This antibody Fv covers a patch of helices, strands and loops on a Cyclobacteriaceae type II toxin-antitoxin system toxin of the RelE/ParE family. The surface mixes hydrophobic side chains with charged ones.

Target sequence: MIKSYTVIFNPQVYDDIKDSLAHYRKETKSEILGQRFLKAVRTNIKKLNKNPLNYQIRYRDIRFLEIVPFPHLAHFRVDEENKIVRVEAIIHPVQDPNKWHSKTSL

Starting design: VH: QVQLQQPGAELVKPGASVKLSCKASGYTFTYSNIHWVKQRPGRGLEWIGRINPYIGSTAYNEKFKSKATLQVDKPSSTAYMQLSSLTSEDSAVYYCARGTREIPTDLDYWGQGTTLTVSS VL: QAVVTQESALTTSPGETVTLTCRSSTGADIEDQFANWVQEKPDHLFTGLIGGSSNRFPGVPARFSGSLIGDKAALTITGGQTEDEAIYFCALFHDDVLVFGGGTKLTVL

The predicted pose of the binder on its target:
Amino acid sequence: MIKSYTVIFNPQVYDDIKDSLAHYRKETKSEILGQRFLKAVRTNIKKLNKNPLNYQIRYRDIRFLEIVPFPHLAHFRVDEENKIVRVEAIIHPVQDPNKWHSKTSL
Amino acid sequence: QVQLQQPGAELVKPGASVKLSCKASGYTFTYSNIHWVKQRPGRGLEWIGRINPYIGSTAYNEKFKSKATLQVDKPSSTAYMQLSSLTSEDSAVYYCARGTREIPTDLDYWGQGTTLTVSS
Amino acid sequence: QAVVTQESALTTSPGETVTLTCRSSTGADIEDQFANWVQEKPDHLFTGLIGGSSNRFPGVPARFSGSLIGDKAALTITGGQTEDEAIYFCALFHDDVLVFGGGTKLTVL
């Protein structure tokens, strides 16, 4: 039986999502692509309820989840003891990697 | 200028394996997915799968999951597709195509394709 | 298994406007499938034209436009030219899979 994890968001993630929605609204003059992005976030984040440790550690204790079909990566860490997945950021990979480290520190 | 360079042809025997290459230039290789597409004469296009060069993750069309393996070599900006247990059904032209950064399933630049012939 | 349907062939003349269509068998809303249009010219020359159903890629002539019409994605060539004679494929994204249509052969006489 695969044990289930609880997924929680760092409050910063809500700002990350808002930024992506604003970007798509500006680029397309429409809410449609942003709404599809939000749906993709919900759908892909649910994958972390099961087997979050199967995702490779990328830096420190952070792992990446792709927000398919969008290019964004959810940066997350796993608290195995408490069965919690903490999503720290949802970032477009073209952004400066040094920004990733500041967003996911402590 | 964005380019995806593929060898023009490969000739292989049934039962063997082959590794097809796709060398990218003119953009940052890790920022865009690479997709692989099969074309047989008189038959449309079949999507094989894609690889994210940044993190190495893959997704496959279920039809090709046991046939194809996608890999990248970041230092050389080269994507690879290995096809195993070749049969005549694998004779086709194989393309690599770049996904855009905004919507990675939008294929903007294509290689010229490698013609694979599986013949005894 | 999803099937993407396109007209098999269309004929137009230089200066005319022609519209190619693309539809999915799944019944899912076409705007959720991120239509992608690709041109194949002789000798295996593939060029992306339109992505995200309506976004023209850089360098693609302005006579090419993408839109959604009812349950279909559409590629419109306004004022077609003889060099537009080609095969046009549509690709739709659904359930993490990309599916190509059979392609439309456009003849320009």

All structures and outcomes here are model predictions, and none is an experimental measurement. Binder residues carry VH or VL, target residues have no prefix, and numbering is sequential along each chain. Each round tests substitutions against the parent sequence, the best design so far.

Problem: What does VH I55P do to the predicted strength of the complex?

Solution: It weakens it greatly. In CDR-H2, VH I55 packs against F64, E66 and L73 and makes a backbone hydrogen bond to R58. Proline yields no reliable pose, perhaps because its short, rigid ring cannot fill that space.

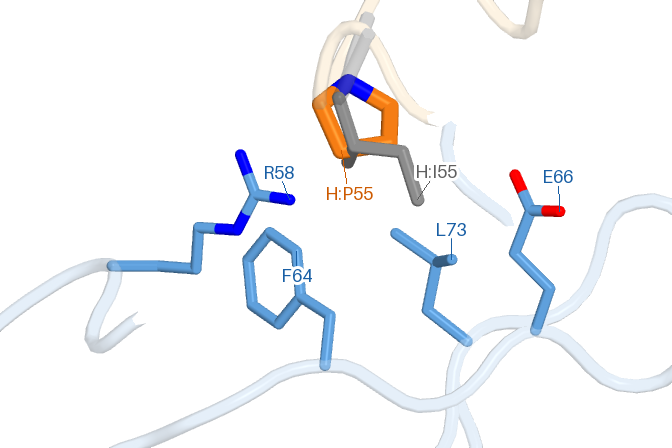
VH I55P beside R58, F64, E66 and L73, with the old side chain gray, the new one orange and target residues blue. Each close-up shows one of several predicted models, with close polar atoms joined by dashes; the text counts only contacts that most of the models share.

Problem: Would you expect VH I55L + VL S53T to loosen the binder's hold?

Solution: Yes, the modelled hold loosens. Leucine keeps the isoleucine's contacts and also packs against R58, while VH Y31 gains a hydrogen bond to the V94 backbone. In CDR-L2, VL T53 grazes R36, where serine had no steady contact. These additions do not explain the decline, and neither substitution can be singled out.

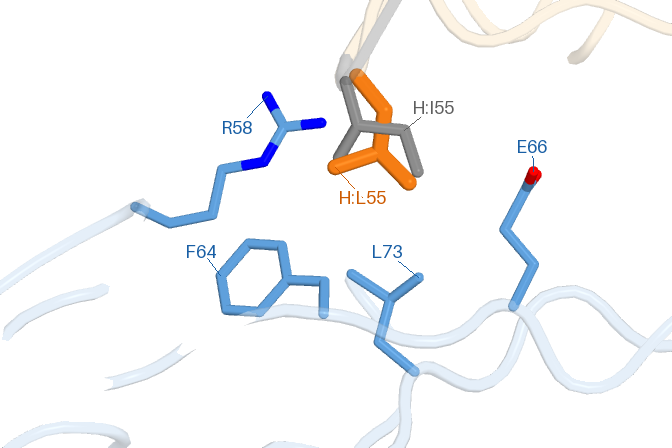
VH I55L with R58, F64, E66 and L73.

Problem: Does VH I103N cost us any predicted binding?

Solution: Yes, binding is lost. The CDR-H3 isoleucine rests against L33, whereas asparagine only brushes L33 and P69. A polar amide probably suits these greasy neighbours poorly.

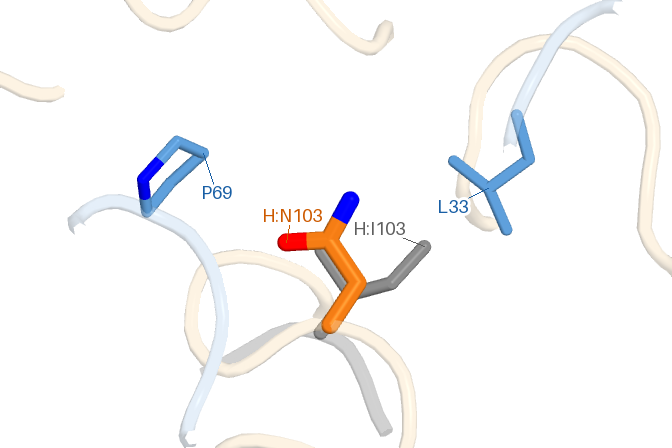
VH I103N with L33 and P69.

Problem: Does the VH I55V variant show enhanced predicted affinity over the parent sequence?

Solution: No, it is sharply diminished, and no dependable pose emerges. Valine keeps isoleucine's branching but is one carbon shorter, which suggests that reaching F64 and L73 matters.

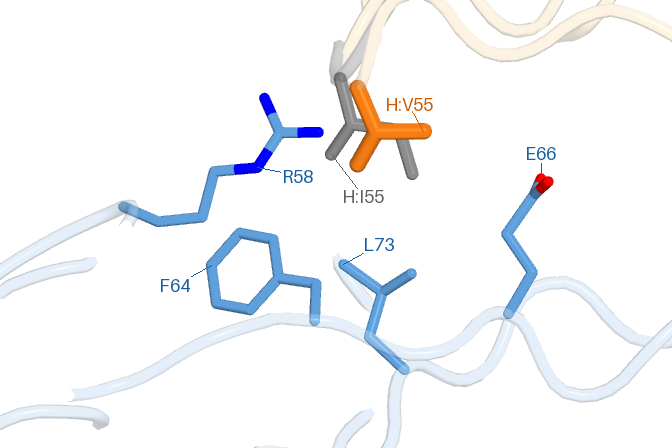
VH I55V with R58, F64, E66 and L73.

Problem: Could you tell me whether VL F93W loses or gains predicted affinity?

Solution: Neither. The CDR-L3 phenylalanine lies against V68 and P69, and tryptophan keeps only P69. Elsewhere, VH Y54 picks up F64, while VH P104 loses P69 and VL F34 loses F70. The larger ring seems to rearrange packing without improving it.

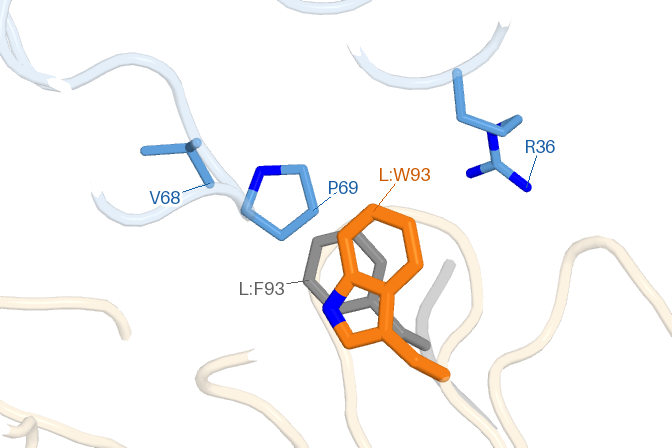
VL F93W with R36, V68 and P69.

Problem: I'm worried VH N52T might wreck binding. Should I be?

Solution: No, predicted binding barely moves. Threonine's hydroxyl takes over the hydrogen bond that this CDR-H2 asparagine makes to E66, so either small donor appears to serve.

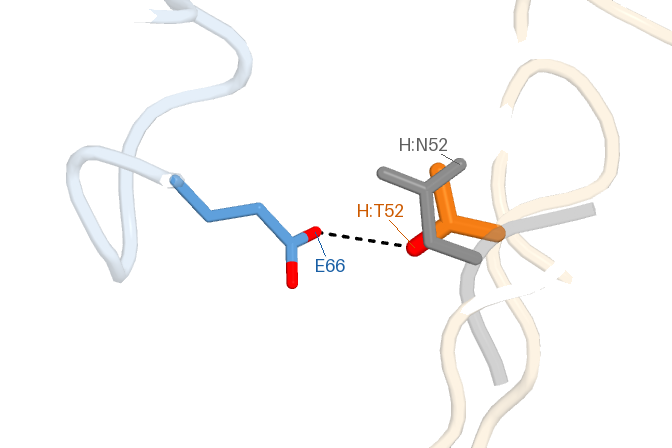
VH N52T with E66.

Problem: What does VH S57K do to the computed strength of the complex?

Solution: It weakens it severely. The CDR-H2 serine hydrogen-bonds to E66, and with lysine the binder has no trustworthy pose. Although its charge complements E66, lysine may be too long for a spot where VH R50 already supplies a salt bridge.

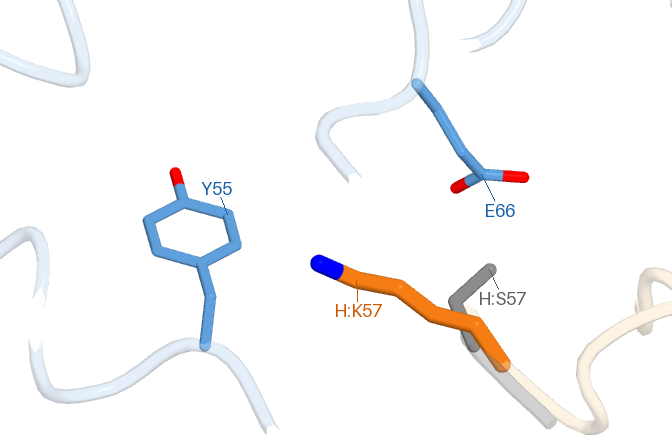
VH S57K with the target's Y55 and E66.

Problem: Would you expect VL D96K to loosen the binder's hold?

Solution: Yes, the predicted hold loosens drastically. The CDR-L3 aspartate lightly touches K47 and V68, and lysine leaves the pose uncertain. Repulsion from K47 is a plausible cause.

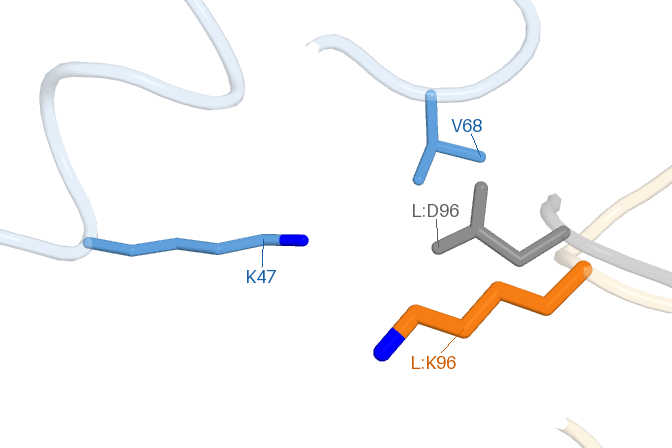
VL D96K with K47 and V68.

Problem: Does VH R101E cost us anything in binding?

Solution: No, it is predicted to gain binding. In CDR-H3, arginine skims P71, H92 and V94, and glutamate skims only the first two. The contacts do not explain the gain, though a negative charge may suit a target rich in lysine and arginine. VH R101E joins the parent sequence.

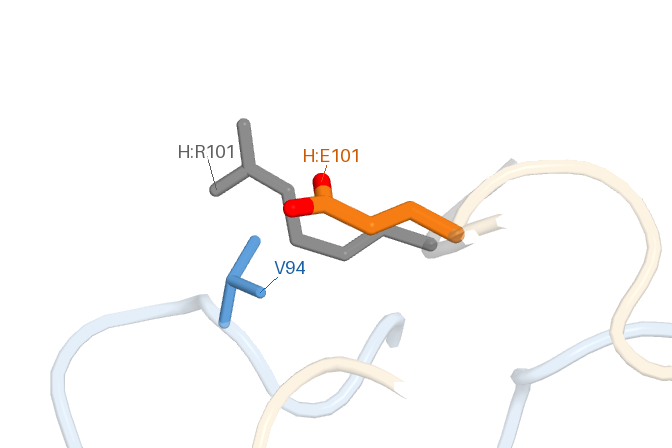
VH R101E with V94.

Problem: Does VL F34Y show enhanced predicted affinity over the parent sequence?

Solution: No, it is comparable. Both rings pack from CDR-L1 against R36, P69 and F70, and the added hydroxyl finds no hydrogen-bond partner on the target. The parent sequence stays unchanged.

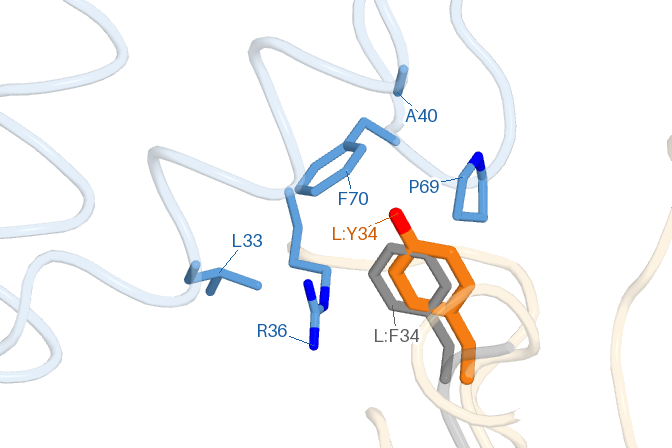
VL F34Y with L33, R36, A40, P69 and F70.

Problem: Does the VL D32T variant lose or gain affinity?

Solution: It loses predicted affinity. The CDR-L1 aspartate packs against K39 and forms a salt bridge with it. Threonine instead meets R36 through packing and a backbone hydrogen bond, and VL D96 slips off V68. The new contacts apparently cannot replace the charge pair.

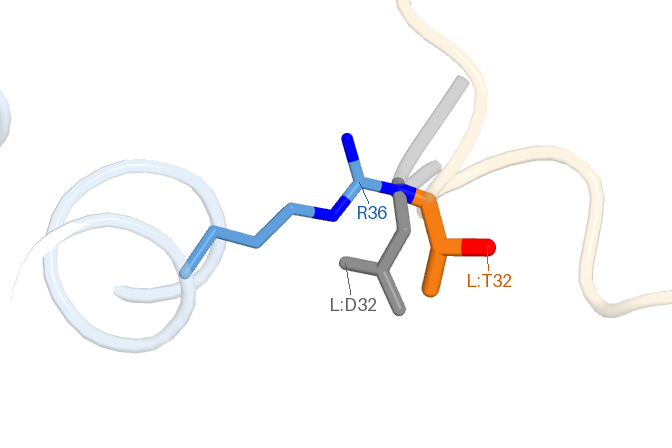
VL D32T with R36, the old binder superimposed on the new pose.

Problem: Should I worry that VH G56D + VL H94Y might wreck binding?

Solution: No, the pair is predicted to enhance it. Neither position, in CDR-H2 and CDR-L3 respectively, steadily touches the target before or after. However, VL D95 gains a salt bridge with K47, while VH P104 loses its packing on P69. The benefit may be indirect, and it cannot be assigned to either substitution. Both are carried forward.

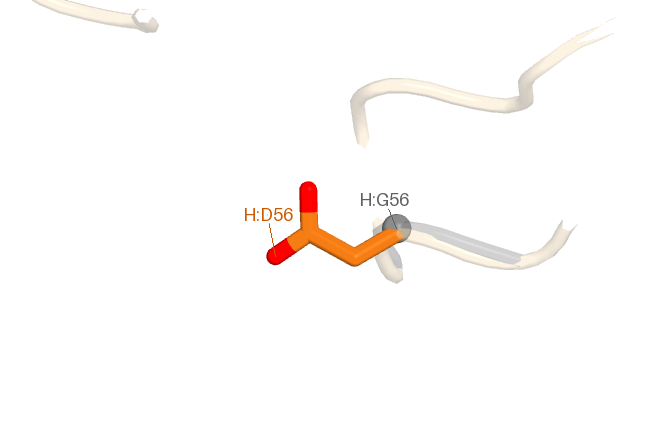
VH G56D, with no target residue near enough to be drawn.

Problem: What does VH P104T do to the modelled strength of the complex?

Solution: It strengthens it. The CDR-H3 proline packs against F70 and P71. Threonine packs against P69 and P71 and hydrogen-bonds to the P69 backbone through both its own backbone and its side chain. Proline has neither an amide hydrogen nor a hydroxyl, which likely explains the gain. VH I103 also picks up P69, although VH E102 loses its hydrogen bond to H23. VH P104T enters the parent sequence.

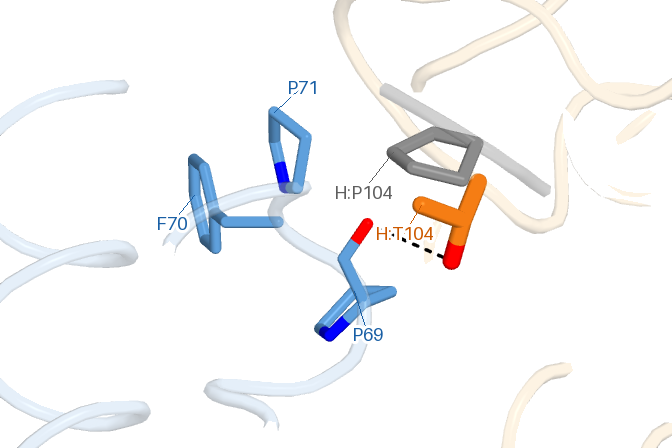
VH P104T with P69, F70 and P71.

Problem: Would you expect VL D96Y to loosen the binder's hold?

Solution: No, the predicted hold is essentially unchanged. Tyrosine keeps the aspartate's contact with V68, packs against N44 and K47, and hydrogen-bonds to N44. VL D32 adds packing on R36, but the salt bridge from VL D95 to K47 disappears. Gains and losses may cancel, and the aspartate stays.

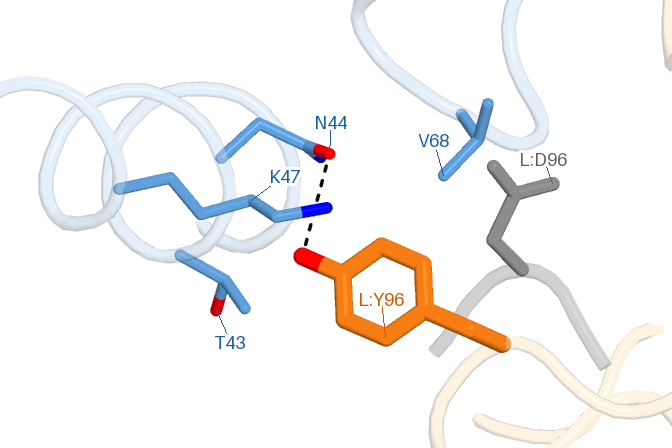
VL D96Y with T43, N44, K47 and V68.

Problem: Does VL F34L + VL D96L cost us any predicted binding?

Solution: Yes, a great deal, and the binder adopts a different pose. VL residue 34 leaves R36, P69 and F70 for R42, while VL residue 96 leaves V68 for I17, K18 and L21. Losing the aromatic ring could unseat the original pose, but neither substitution is tested alone.

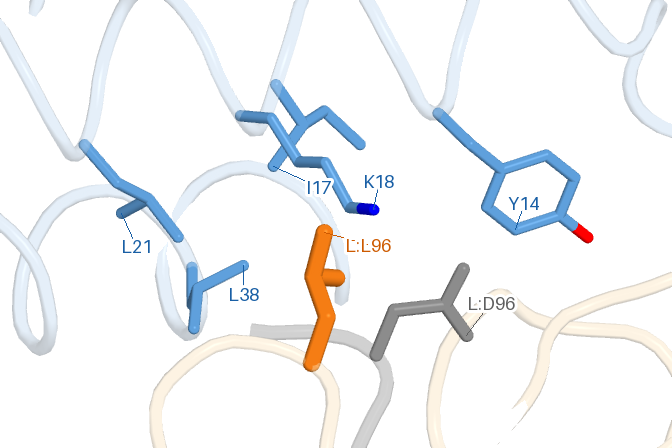
VL D96L with Y14, I17, K18, L21 and L38, the old binder superimposed on the new pose.

Problem: Does VH Y54F show enhanced predicted affinity over the parent sequence?

Solution: No, it is comparable. Phenylalanine preserves the CDR-H2 tyrosine's packing against L73, P93 and W100 but drops its hydrogen bond to the P93 backbone. The ring seems to matter more than the hydroxyl. Tyrosine is retained.

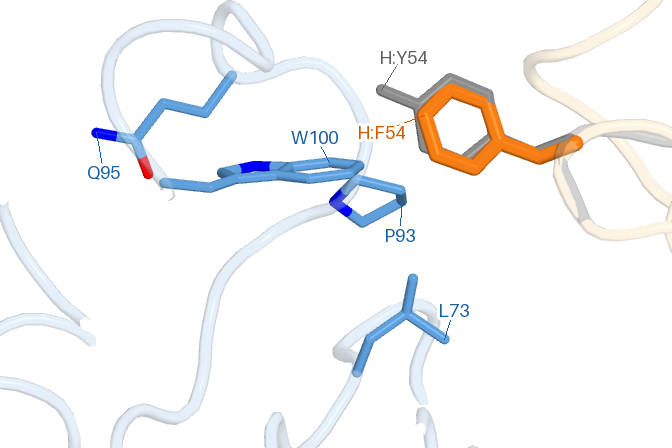
VH Y54F with L73, P93, Q95 and W100.

Problem: Could you tell me whether VH S57V + VL F34W loses or gains affinity?

Solution: It is predicted to do neither. Valine trades serine's hydrogen bond to E66 for packing, and tryptophan adds L33 to phenylalanine's contacts with R36, P69 and F70. VL D96 also comes close to the like-charged E66. The pair is tolerated, though one substitution could be masking the other, and it is not carried forward.

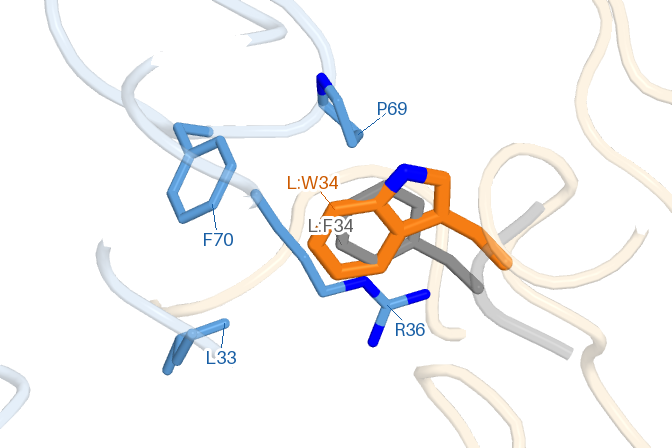
VL F34W with L33, R36, P69 and F70.

Problem: I'm worried VH N52G + VH I55P might wreck binding. Should I be?

Solution: Yes, binding is predicted to worsen greatly. Glycine gives up the hydrogen bond to E66. Proline keeps the backbone bond to R58 but loses the packing against F64, E66 and L73, and a new backbone bond from VH E101 to H92 does not rescue the design. Proline alone is already very damaging in an earlier parent sequence, so glycine's share is unclear.

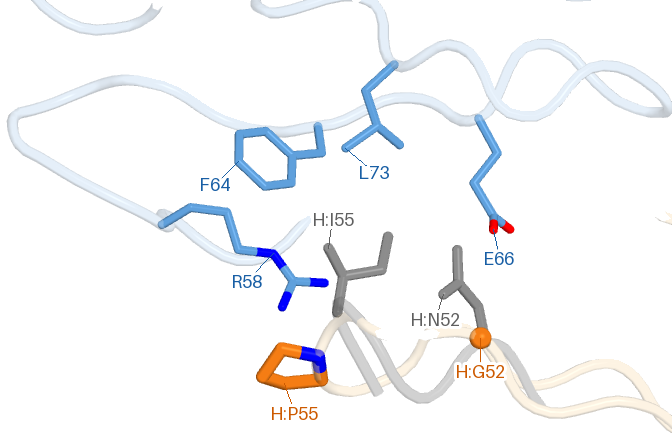
VH N52G + VH I55P with R58, F64, E66 and L73.

The best design comes from round 13 and carries VH G56D + VH R101E + VH P104T + VL H94Y. Its predicted binding is far better than that of the starting design, and its interface is modelled with confidence.

Final design: VH: QVQLQQPGAELVKPGASVKLSCKASGYTFTYSNIHWVKQRPGRGLEWIGRINPYIDSTAYNEKFKSKATLQVDKPSSTAYMQLSSLTSEDSAVYYCARGTEEITTDLDYWGQGTTLTVSS VL: QAVVTQESALTTSPGETVTLTCRSSTGADIEDQFANWVQEKPDHLFTGLIGGSSNRFPGVPARFSGSLIGDKAALTITGGQTEDEAIYFCALFYDDVLVFGGGTKLTVL

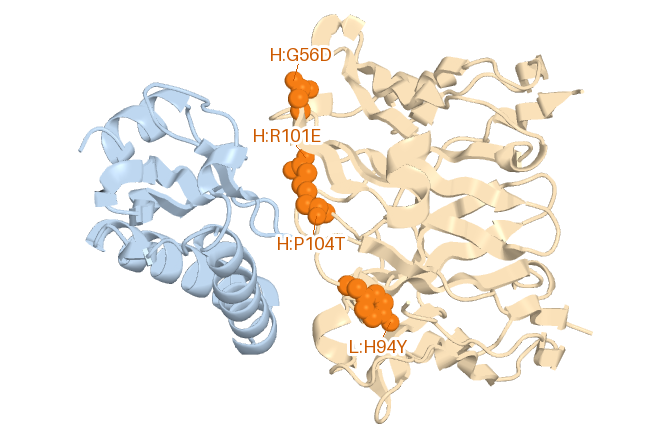
The whole final complex, with the target pale blue, the binder pale orange and side chains that differ from the start as orange spheres.

On the target's strands, the predictions favor isoleucine at VH 55 against F64 and L73, with an aromatic ring at VH 54 reaching L73, P93 and W100. E66 is met by VH R50 and compact residues at VH 52 and VH 57. Along the loop from V68 to P71, they favor a hydrophobic side chain at VH 103, threonine at VH 104 to bond with the P69 backbone, and aromatic rings at VL 34 and VL 93. The helical lysines K39 and K47 pair with aspartates at VL 32 and VL 95. Glutamate is preferred to arginine at VH 101, and VH D56 and VL Y94 are supported only as a pair.

The predictions argue against shortening VH I55, putting asparagine at VH 103, placing lysine at VH 57 or VL 96, swapping VL D32 for threonine, and installing leucines at VL 34 and VL 96 together.